User: How does this starting minibinder sit on its target, a phosphoglycolate phosphatase from Burkholderiales?

Target sequence: MKLGTRYKASIFDLDGTLIDSWPSLVATLHASLPGSTFDLRLLKEELSTGISPMFALATAQTQIATDRQEREQAHLLARYLDEFALDAPLYPGVSELLAQLQADGRRIGICTNRDRASALRLLRHHGLDAAVNALICLGDTAHPKPHPEPLQACLAQLSTLPSQALFVGDSRIDAQCAYAAGVPFAAHLSGYHRHLNDLSPAALRFESFAQLAQLLGR

Starting design: MTEEEKLTKFDIKYFLRVMLSFGFGEDFSKEELWDFYIEQFPEVKDNEELKEYFEKLFDEIKKELE

The predicted pose of the binder on its target:
């Protein structure tokens, strides 16, 4: 089954969807807190809440005194952004999917709770900035995801109706945003969701971008 | 019914409304849409009660759109 003739645009989350940020976050922890051990499963689950909450939880797992934990969290974030953020790879098949969408005449958007400067650095680093027709980041609208406003702003930039677009994401925040905006949701099962039900409701589910490319062909 | 069953029925309704109302897959039979659904949502593939719910809901939504 293919979605081709009525579908005009795909809009993507960034972290956990196009970019696999988790290894670079783990590398930051190991570099900054050598000798500490972490419950990495618990930290990965917390990442759906955000990088800052995840680093807060990581710091709380150490023997660092409570009154110094905020300073350590700030140091982790600063080091991540300075040294490790650009080490985060694309998920396998992302470049190929985006090239296929362009060749098929589909428009491409990004809708992320990441700040604009950081998002642009990642997109340029991976050579994706020219492929993106619309970019909505944290602060571009009054409310972030899961509020529908960022996705609605992205649709406006793409001149695309909600029913002609697909929002691709990996978290409860993404599923809620898509539902509130009336945009069909495609759930990335290899992303950072805590539970499969966090991705409810979804019109599509996929484990790999090769699979998504097949679903979206034509 | 359980919370998980409620979420699964909600997901089925959403899927069918998207496919039938928003222009994805409107030309497909209820059986073709069920086969597509269980390829992506394999946890329900052997559940005859959910298949019956799916097919009944397909008919109801399609009638609403007439």
């Amino acid at each position: 089954m293919k979605l081709g003739t009525r579908y005009k645009a795909s809009i993507f989350d960034l972290d956990g969807t196009l970019i696999d940020s988790w290894p670079s976050l783990v590398a930051t922890l190991h570099a900054s807190l050598p000798g500490s051990t972490f419950d990495l499963r618990l930290l990965k689950e917390e990442l759906s809440t955000g990088i800052s909450p995840m680093f807060a939880l990581a710091t709380a797992q150490t023997q660092i005194a409570t009154d110094r934990q905020e300073r350590e969290q700030a140091h982790l974030l600063a080091r991540y952004l300075d040294e490790f953020a650009l080490d985060a790879p694309l998920y396998p098949g992302v470049s190929e999917l985006l090239a296929q969408l362009q060749a098929d005449g589909r428009r491409i958007g990004i809708c992320t709770n990441r700040d604009r400067a950081s998002a642009l650095r990642l997109l340029r680093h991976h050579g994706l900035d020219a492929a993106v027709n619309a970019l909505i980041c944290l602060g571009d609208t009054a409310h972030p995801k899961p509020h529908p406003e960022p996705l609605q702003a992205c649709l406006a930039q793409l001149s695309t109706l909600p029913s002609q677009a697909l929002f691709v994401g990996d978290s409860r925040i993404d599923a809620q945003c898509a539902y509130a905006a009336g945009v069909p949701f495609a759930a990335h099962l290899s992303g950072y969701h805590r539970h499969l039900n966090d991705l409810s409701p979804a019109a599509l589910r996929f484990e790999s971008f090769a699979q998504l490319a097949q679903l979206l062909g034509r | 019914m359980t919370e998980e069953e409620k979420l699964t029925k909600f997901d089925i309704k959403y899927f069918l409304r998207v496919m039938l109302s928003f222009g994805f897959g409107e030309d497909f039979s209820k059986e073709e849409l069920w086969d597509f659904y269980i390829e992506q949502f394999p946890e329900v593939k052997d559940n005859e009660e959910l298949k019956e719910y799916f097919e009944k809901l397909f008919d109801e939504i399609k009638k609403e759109l007439e």

Reply: All structures and binding effects here come from computation, not measurement. The binder's first helix lays Phe10, Tyr14, Phe15 and Val18 across a largely nonpolar target patch formed by Tyr179, Pro184 and Pro201 to Ala203. Its Met19 and the following loop reach the target's N-terminal stretch. Its second helix and the loop beyond cover the target's Leu204, Arg205 and Leu215. Each step edits the incumbent, the best design so far, and is compared with it.

User: What does phenylalanine 15 to leucine do?

Reply: Phe15, in the first helix, rests on the target's Ala203. With leucine, the design is a far poorer predicted binder. No reliable pose emerges, which suggests that the broad ring is needed to cover this small side chain or to support the binder's own fold.

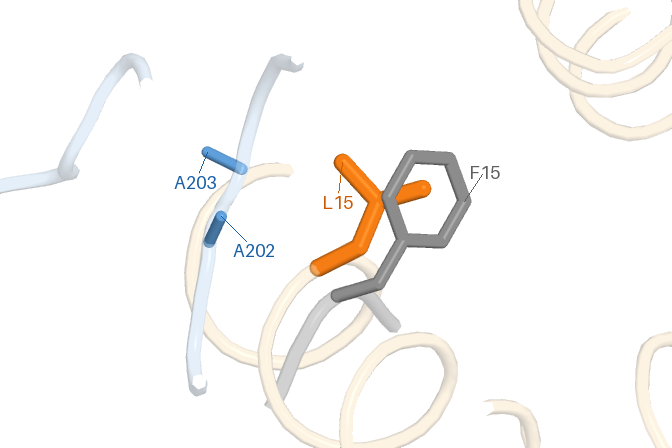
Phenylalanine 15 to leucine near the target's Ala202 and Ala203, with the old side chain gray, the new one orange and target residues blue. Here and below, any dashes link polar atoms that lie close in one sampled model; the text counts only contacts that most of the models share.

User: And glutamine 40 to aspartate?

Reply: Gln40, in the second helix, lies against the target's Leu204 and hydrogen-bonds to the backbone of Arg205. The variant is predicted to bind far worse. Its placement becomes uncertain. Aspartate is shorter and cannot donate a hydrogen bond, so it probably fails to replace the amide, even with a positive target residue nearby.

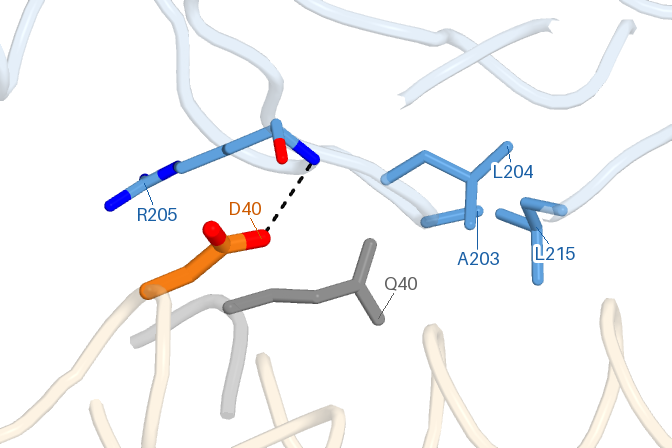
Glutamine 40 to aspartate, with the target's Ala203, Leu204, Arg205 and Leu215.

User: What about phenylalanine 41 to leucine?

Reply: This loop residue leans on the target's Ala202 and Arg205. Leucine makes a poorer predicted binder. It only grazes Arg205, and the binder shifts, its Asp11 trading a hydrogen bond with the target's Ser200 for a salt bridge with Arg205. A flat ring likely suits arginine better than a branched chain does.

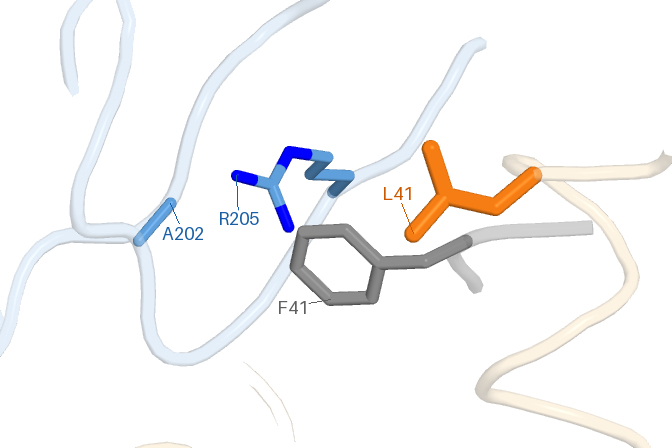
Phenylalanine 41 to leucine beside the target's Ala202 and Arg205.

User: How does phenylalanine 10 to tyrosine fare?

Reply: Phe10, in the first helix, sits against the target's Tyr179 and Pro201. The edit gives a far poorer predicted binder. Tyrosine keeps those partners, but the pose moves, and the binder loses touch with the target's Asn197 while its Phe28 and Leu33 leave Met1. The hydroxyl may be hard to accommodate, though the local contacts don't explain so large a drop.

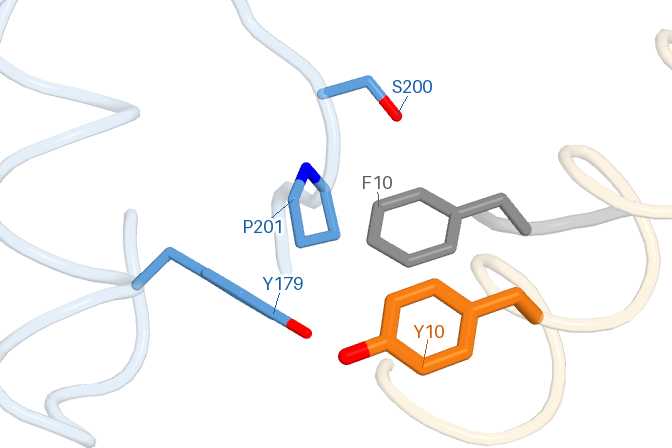
Phenylalanine 10 to tyrosine, with the target's Tyr179, Ser200 and Pro201.

User: And phenylalanine 10 to alanine?

Reply: This removes the ring that meets the target's Tyr179 and Pro201, and the design is predicted to bind worse. Alanine makes no lasting contact, and the binder slides away from the target's Asn197 and Ser200 while picking up contacts elsewhere. The ring probably helps hold this end of the helix in place.

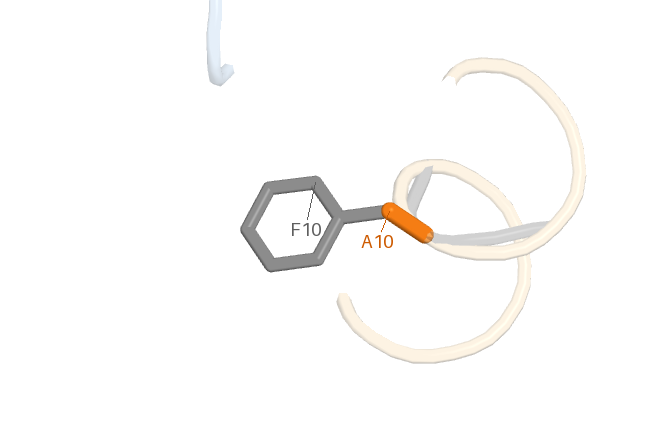
Phenylalanine 10 to alanine, with the old binder overlaid on the new pose and no target residue near enough to draw.

User: What happens with methionine 19 to valine?

Reply: Met19 reaches from the first helix to the target's Leu3. Valine is predicted to bind far worse. It just brushes the target's Leu204, and in the altered pose the binder's Tyr14 loses its hydrogen bond to the target's Phe185 backbone, while Phe15 leaves Ala203. A short, branched side chain likely lacks the reach and suits the helix less well.

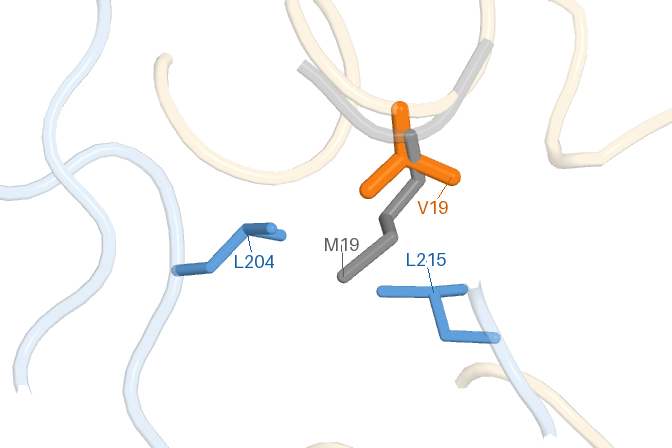
Methionine 19 to valine near the target's Leu204 and Leu215, with the old binder overlaid on the new pose.

User: What about phenylalanine 10 to lysine?

Reply: A charged chain replaces the ring on the target's Tyr179 and Pro201. The result is a far poorer predicted binder. Lysine finds no stable partner. Taken with tyrosine and alanine, this suggests that the site favors a large side chain with no polar tip.

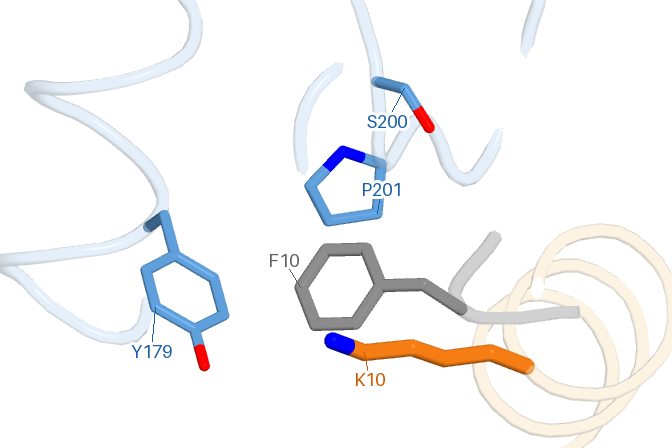
Phenylalanine 10 to lysine, with the target's Tyr179, Ser200 and Pro201.

User: And phenylalanine 36 to valine?

Reply: From the second helix, Phe36 spans the target's Met1, Leu204 and Leu215. With valine, the design is predicted to bind far worse. Only a faint touch on Leu215 remains, and the binder moves, losing its hold on the target's Met1 and Tyr179. Valine is probably too small to bridge this hydrophobic cluster.

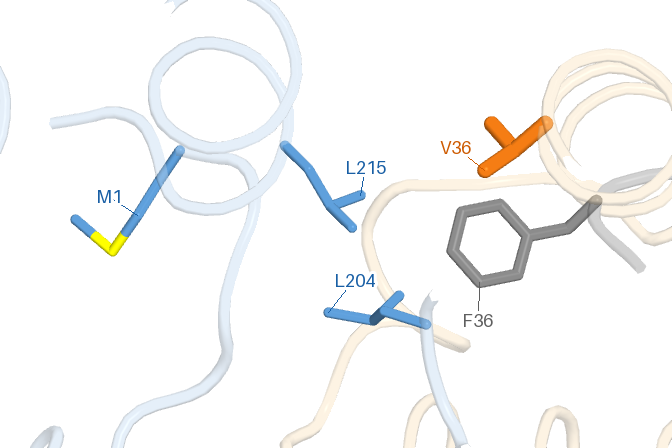
Phenylalanine 36 to valine among the target's Met1, Leu204 and Leu215.

User: What does phenylalanine 24 to leucine do?

Reply: Phe24, in the loop between the first two helices, contacts the target's Leu3, Tyr7 and Pro184. Leucine makes a better predicted binder, and this design becomes the incumbent. Leu24 keeps only Leu3, but the binder's Met19 gains the target's Ala203, and its Ser21 backbone hydrogen-bonds to the target's Arg6. The smaller side chain may let its neighbours settle more comfortably.

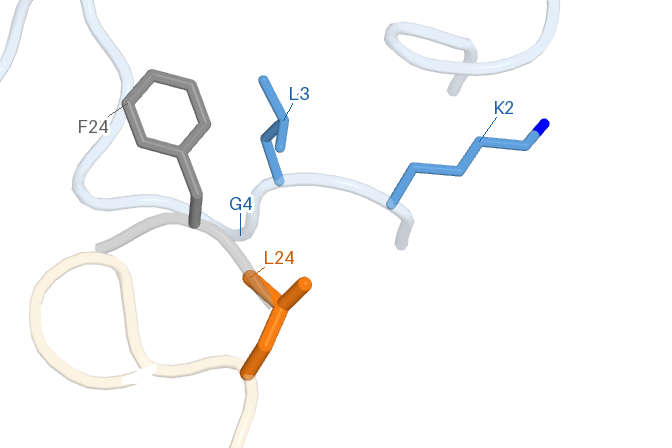
Phenylalanine 24 to leucine by the target's Lys2, Leu3 and Gly4, with the old binder overlaid on the new pose.

User: How about glutamate 4 to glutamine?

Reply: Glu4, early in the first helix, has no regular contact with the target. The variant is predicted to bind about as well, so the incumbent stays. Gln4 hydrogen-bonds to the target's Asn197, but such a bond at the rim may do little more than replace one with water.

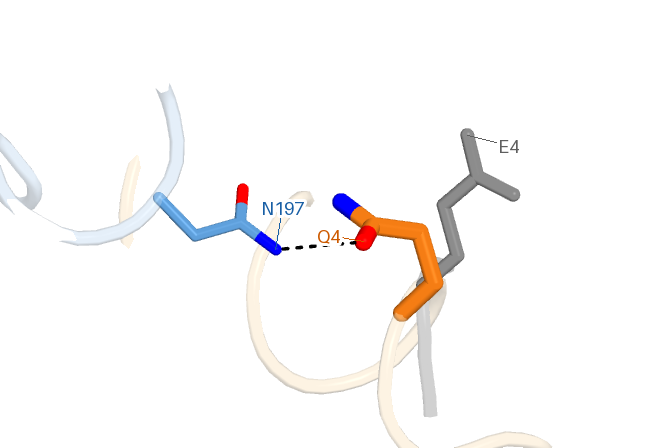
Glutamate 4 to glutamine near the target's Asn197.

User: And phenylalanine 41 to aspartate?

Reply: In the incumbent, Phe41 rests on the target's Arg205. Aspartate gives a far poorer predicted binder. The complex has no dependable pose, so an opposite charge apparently cannot stand in for the ring's broad surface.

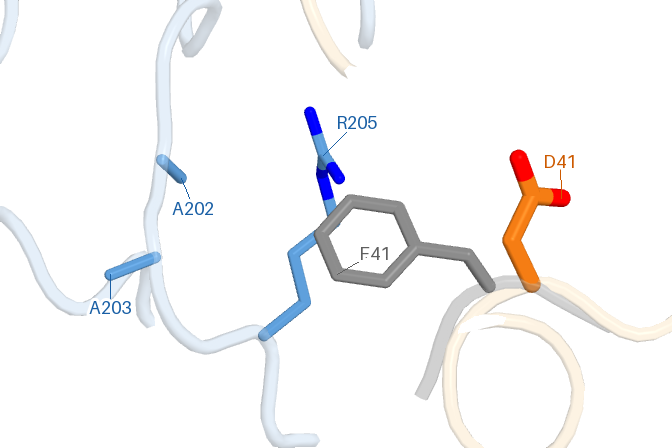
Phenylalanine 41 to aspartate, with the target's Ala202, Ala203 and Arg205.

User: What about phenylalanine 41 to asparagine?

Reply: A neutral amide replaces the ring on the target's Arg205, and the design is predicted to bind far worse. Asn41 hardly reaches the arginine, and the binder's Met19 leaves the target's Ala203 and Leu204. Since the uncharged version also suffers, the lost ring is a likelier cause than charge alone.

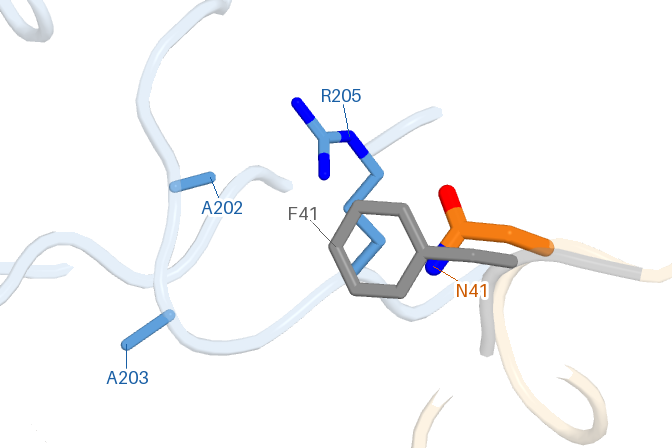
Phenylalanine 41 to asparagine, with the target's Ala202, Ala203 and Arg205.

User: And phenylalanine 41 to leucine, now with Leu24 present?

Reply: The ring still lies on the target's Arg205 in this background. Leucine is again a poorer predicted binder. It makes no consistent contact, and the binder's Asp11 once more swaps the target's Ser200 for Arg205. The penalty is milder than with the polar replacements, suggesting that nonpolar bulk does part of the ring's job.

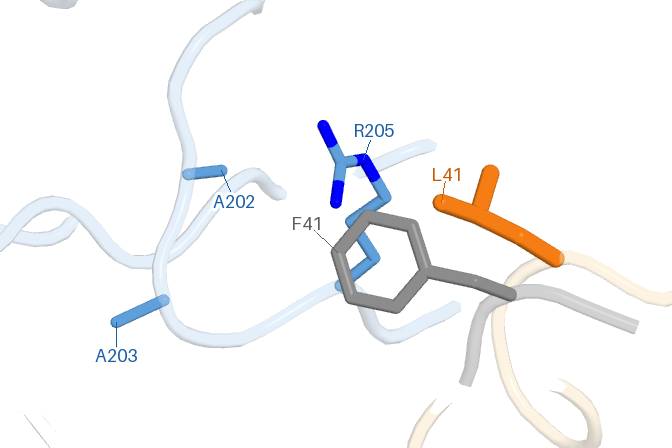
Phenylalanine 41 to leucine in the Leu24 design, with the target's Ala202, Ala203 and Arg205.

User: What happens with glutamate 39 to leucine?

Reply: Glu39, in the second helix, has no steady partner on the target. The edited design is predicted to bind worse. Leucine finds none either, while contacts rearrange around the binder's Met19, Phe22 and Leu24. An exposed hydrophobic group may be unhelpful, but the contacts give no clear cause.

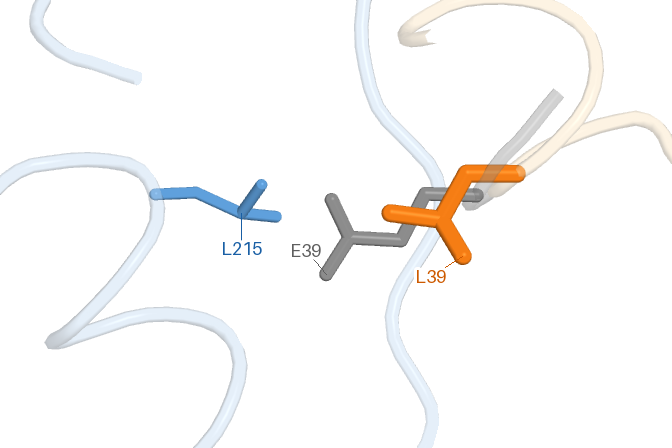
Glutamate 39 to leucine near the target's Leu215.

User: And phenylalanine 36 to glutamine?

Reply: In the incumbent, Phe36 covers the target's Leu204 and Leu215. Glutamine yields a far poorer predicted binder. No convincing pose is found. With valine also faring badly, these leucines seem to need a partner that is both large and hydrophobic.

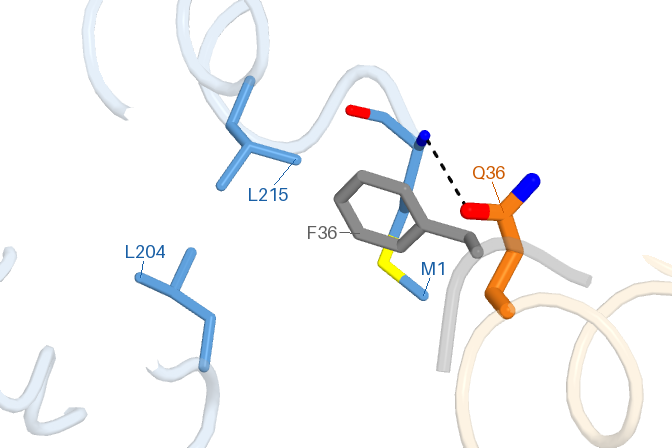
Phenylalanine 36 to glutamine, with the target's Met1, Leu204 and Leu215.

User: What about glutamate 43 to lysine?

Reply: Glu43, in the loop after the second helix, forms a salt bridge with the target's Arg205. Lysine is predicted to bind worse. It has no lasting target contact, and the binder's Met19 and Ser21 also lose partners. The reversal probably turns attraction to the arginine into repulsion.

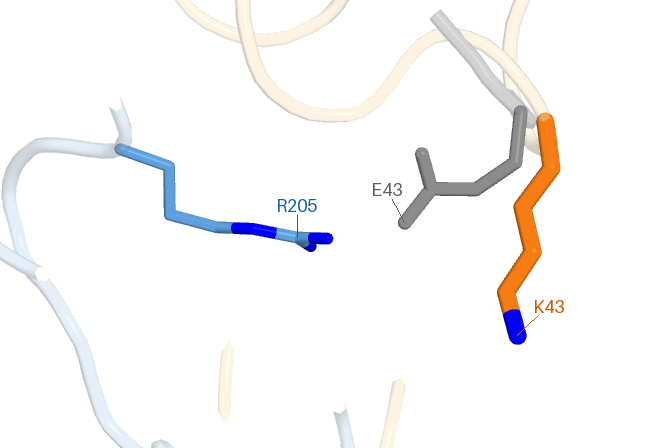
Glutamate 43 to lysine beside the target's Arg205.

User: How does leucine 33 to isoleucine fare?

Reply: Leu33, in the second helix, touches the target's Met1 in the starting design but has no steady contact in the incumbent. Isoleucine makes a better predicted binder, and this design takes over as incumbent. Ile33 only skims Met1. The main change is at the target's Arg6, which loses its bond to the binder's Ser21 but gains a hydrogen bond to the Gly23 backbone, contact with Leu24 and a salt bridge with Asp27. The benefit is likely indirect, through the set of that loop.

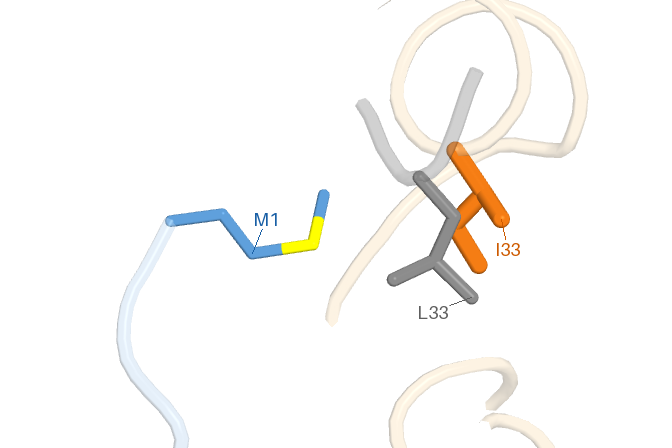
Leucine 33 to isoleucine near the target's Met1.

User: And phenylalanine 22 to leucine?

Reply: At the end of the first helix, Phe22 now nestles among the target's Leu3, Arg6, Tyr7, Leu166 and Pro184, with its backbone hydrogen-bonded to Arg6. Leucine is a comparable predicted binder, and the incumbent stays. Leu22 keeps only the Arg6 interactions; the binder's Gly23 loses its bond, and its Leu7 gains the target's Ser200. The contacts don't explain why so much packing is dispensable.

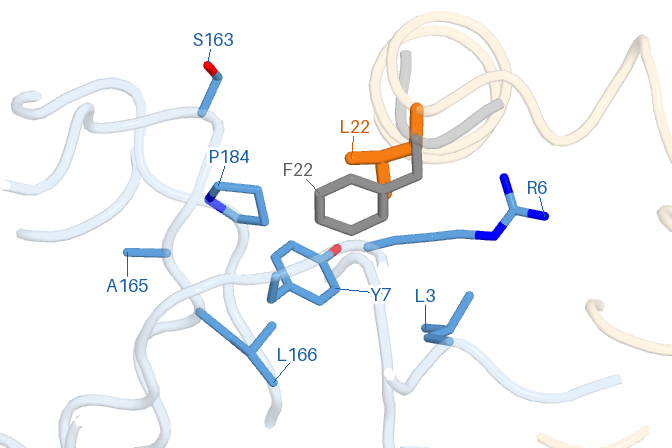
Phenylalanine 22 to leucine, with target residues including Leu3, Arg6, Tyr7, Leu166 and Pro184.

User: Which design comes out best?

Reply: The one carrying phenylalanine 24 to leucine and leucine 33 to isoleucine. It is a far better predicted binder than the start, with a confidently modelled interface.

Final design: MTEEEKLTKFDIKYFLRVMLSFGLGEDFSKEEIWDFYIEQFPEVKDNEELKEYFEKLFDEIKKELE

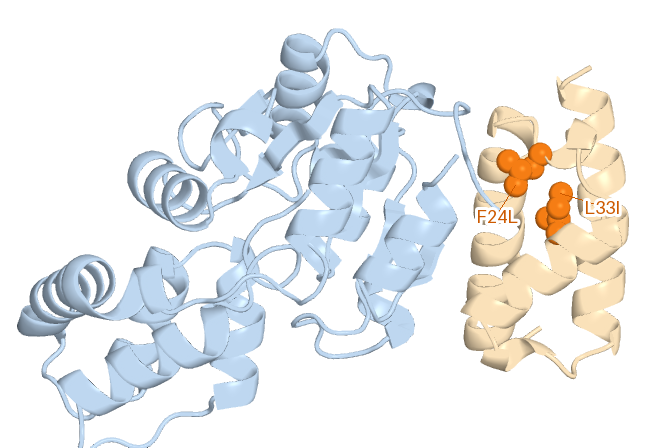
The whole final complex, with the target pale blue, the binder pale orange and the side chains that differ from the start as orange spheres.

User: What does this target want from a binder?

Reply: The predictions favor phenylalanine at binder positions 10, 15, 36 and 41: Phe10 on the target's Tyr179 and Pro201, Phe15 on Ala203, Phe36 across Met1, Leu204 and Leu215, and Phe41 on Ala202 and Arg205. They also favor the long, flexible Met19 over valine. The binder's Tyr14 and Val18 lie in the same interface but are untested.

Around the target's Arg205, they favor Gln40's amide for the backbone and Glu43's negative charge for the side chain. Near the target's N-terminus, they favor Leu24 and Ile33, with the binder's loop engaging Arg6. Position 22 tolerates leucine, and position 4 glutamine.

The edits to avoid are those that shrink the key rings or make them more polar, along with aspartate at 40, lysine at 43 and leucine at 39. More contact at the edited position does not by itself mean better predicted binding, since the edits carried forward seem to work through their neighbours.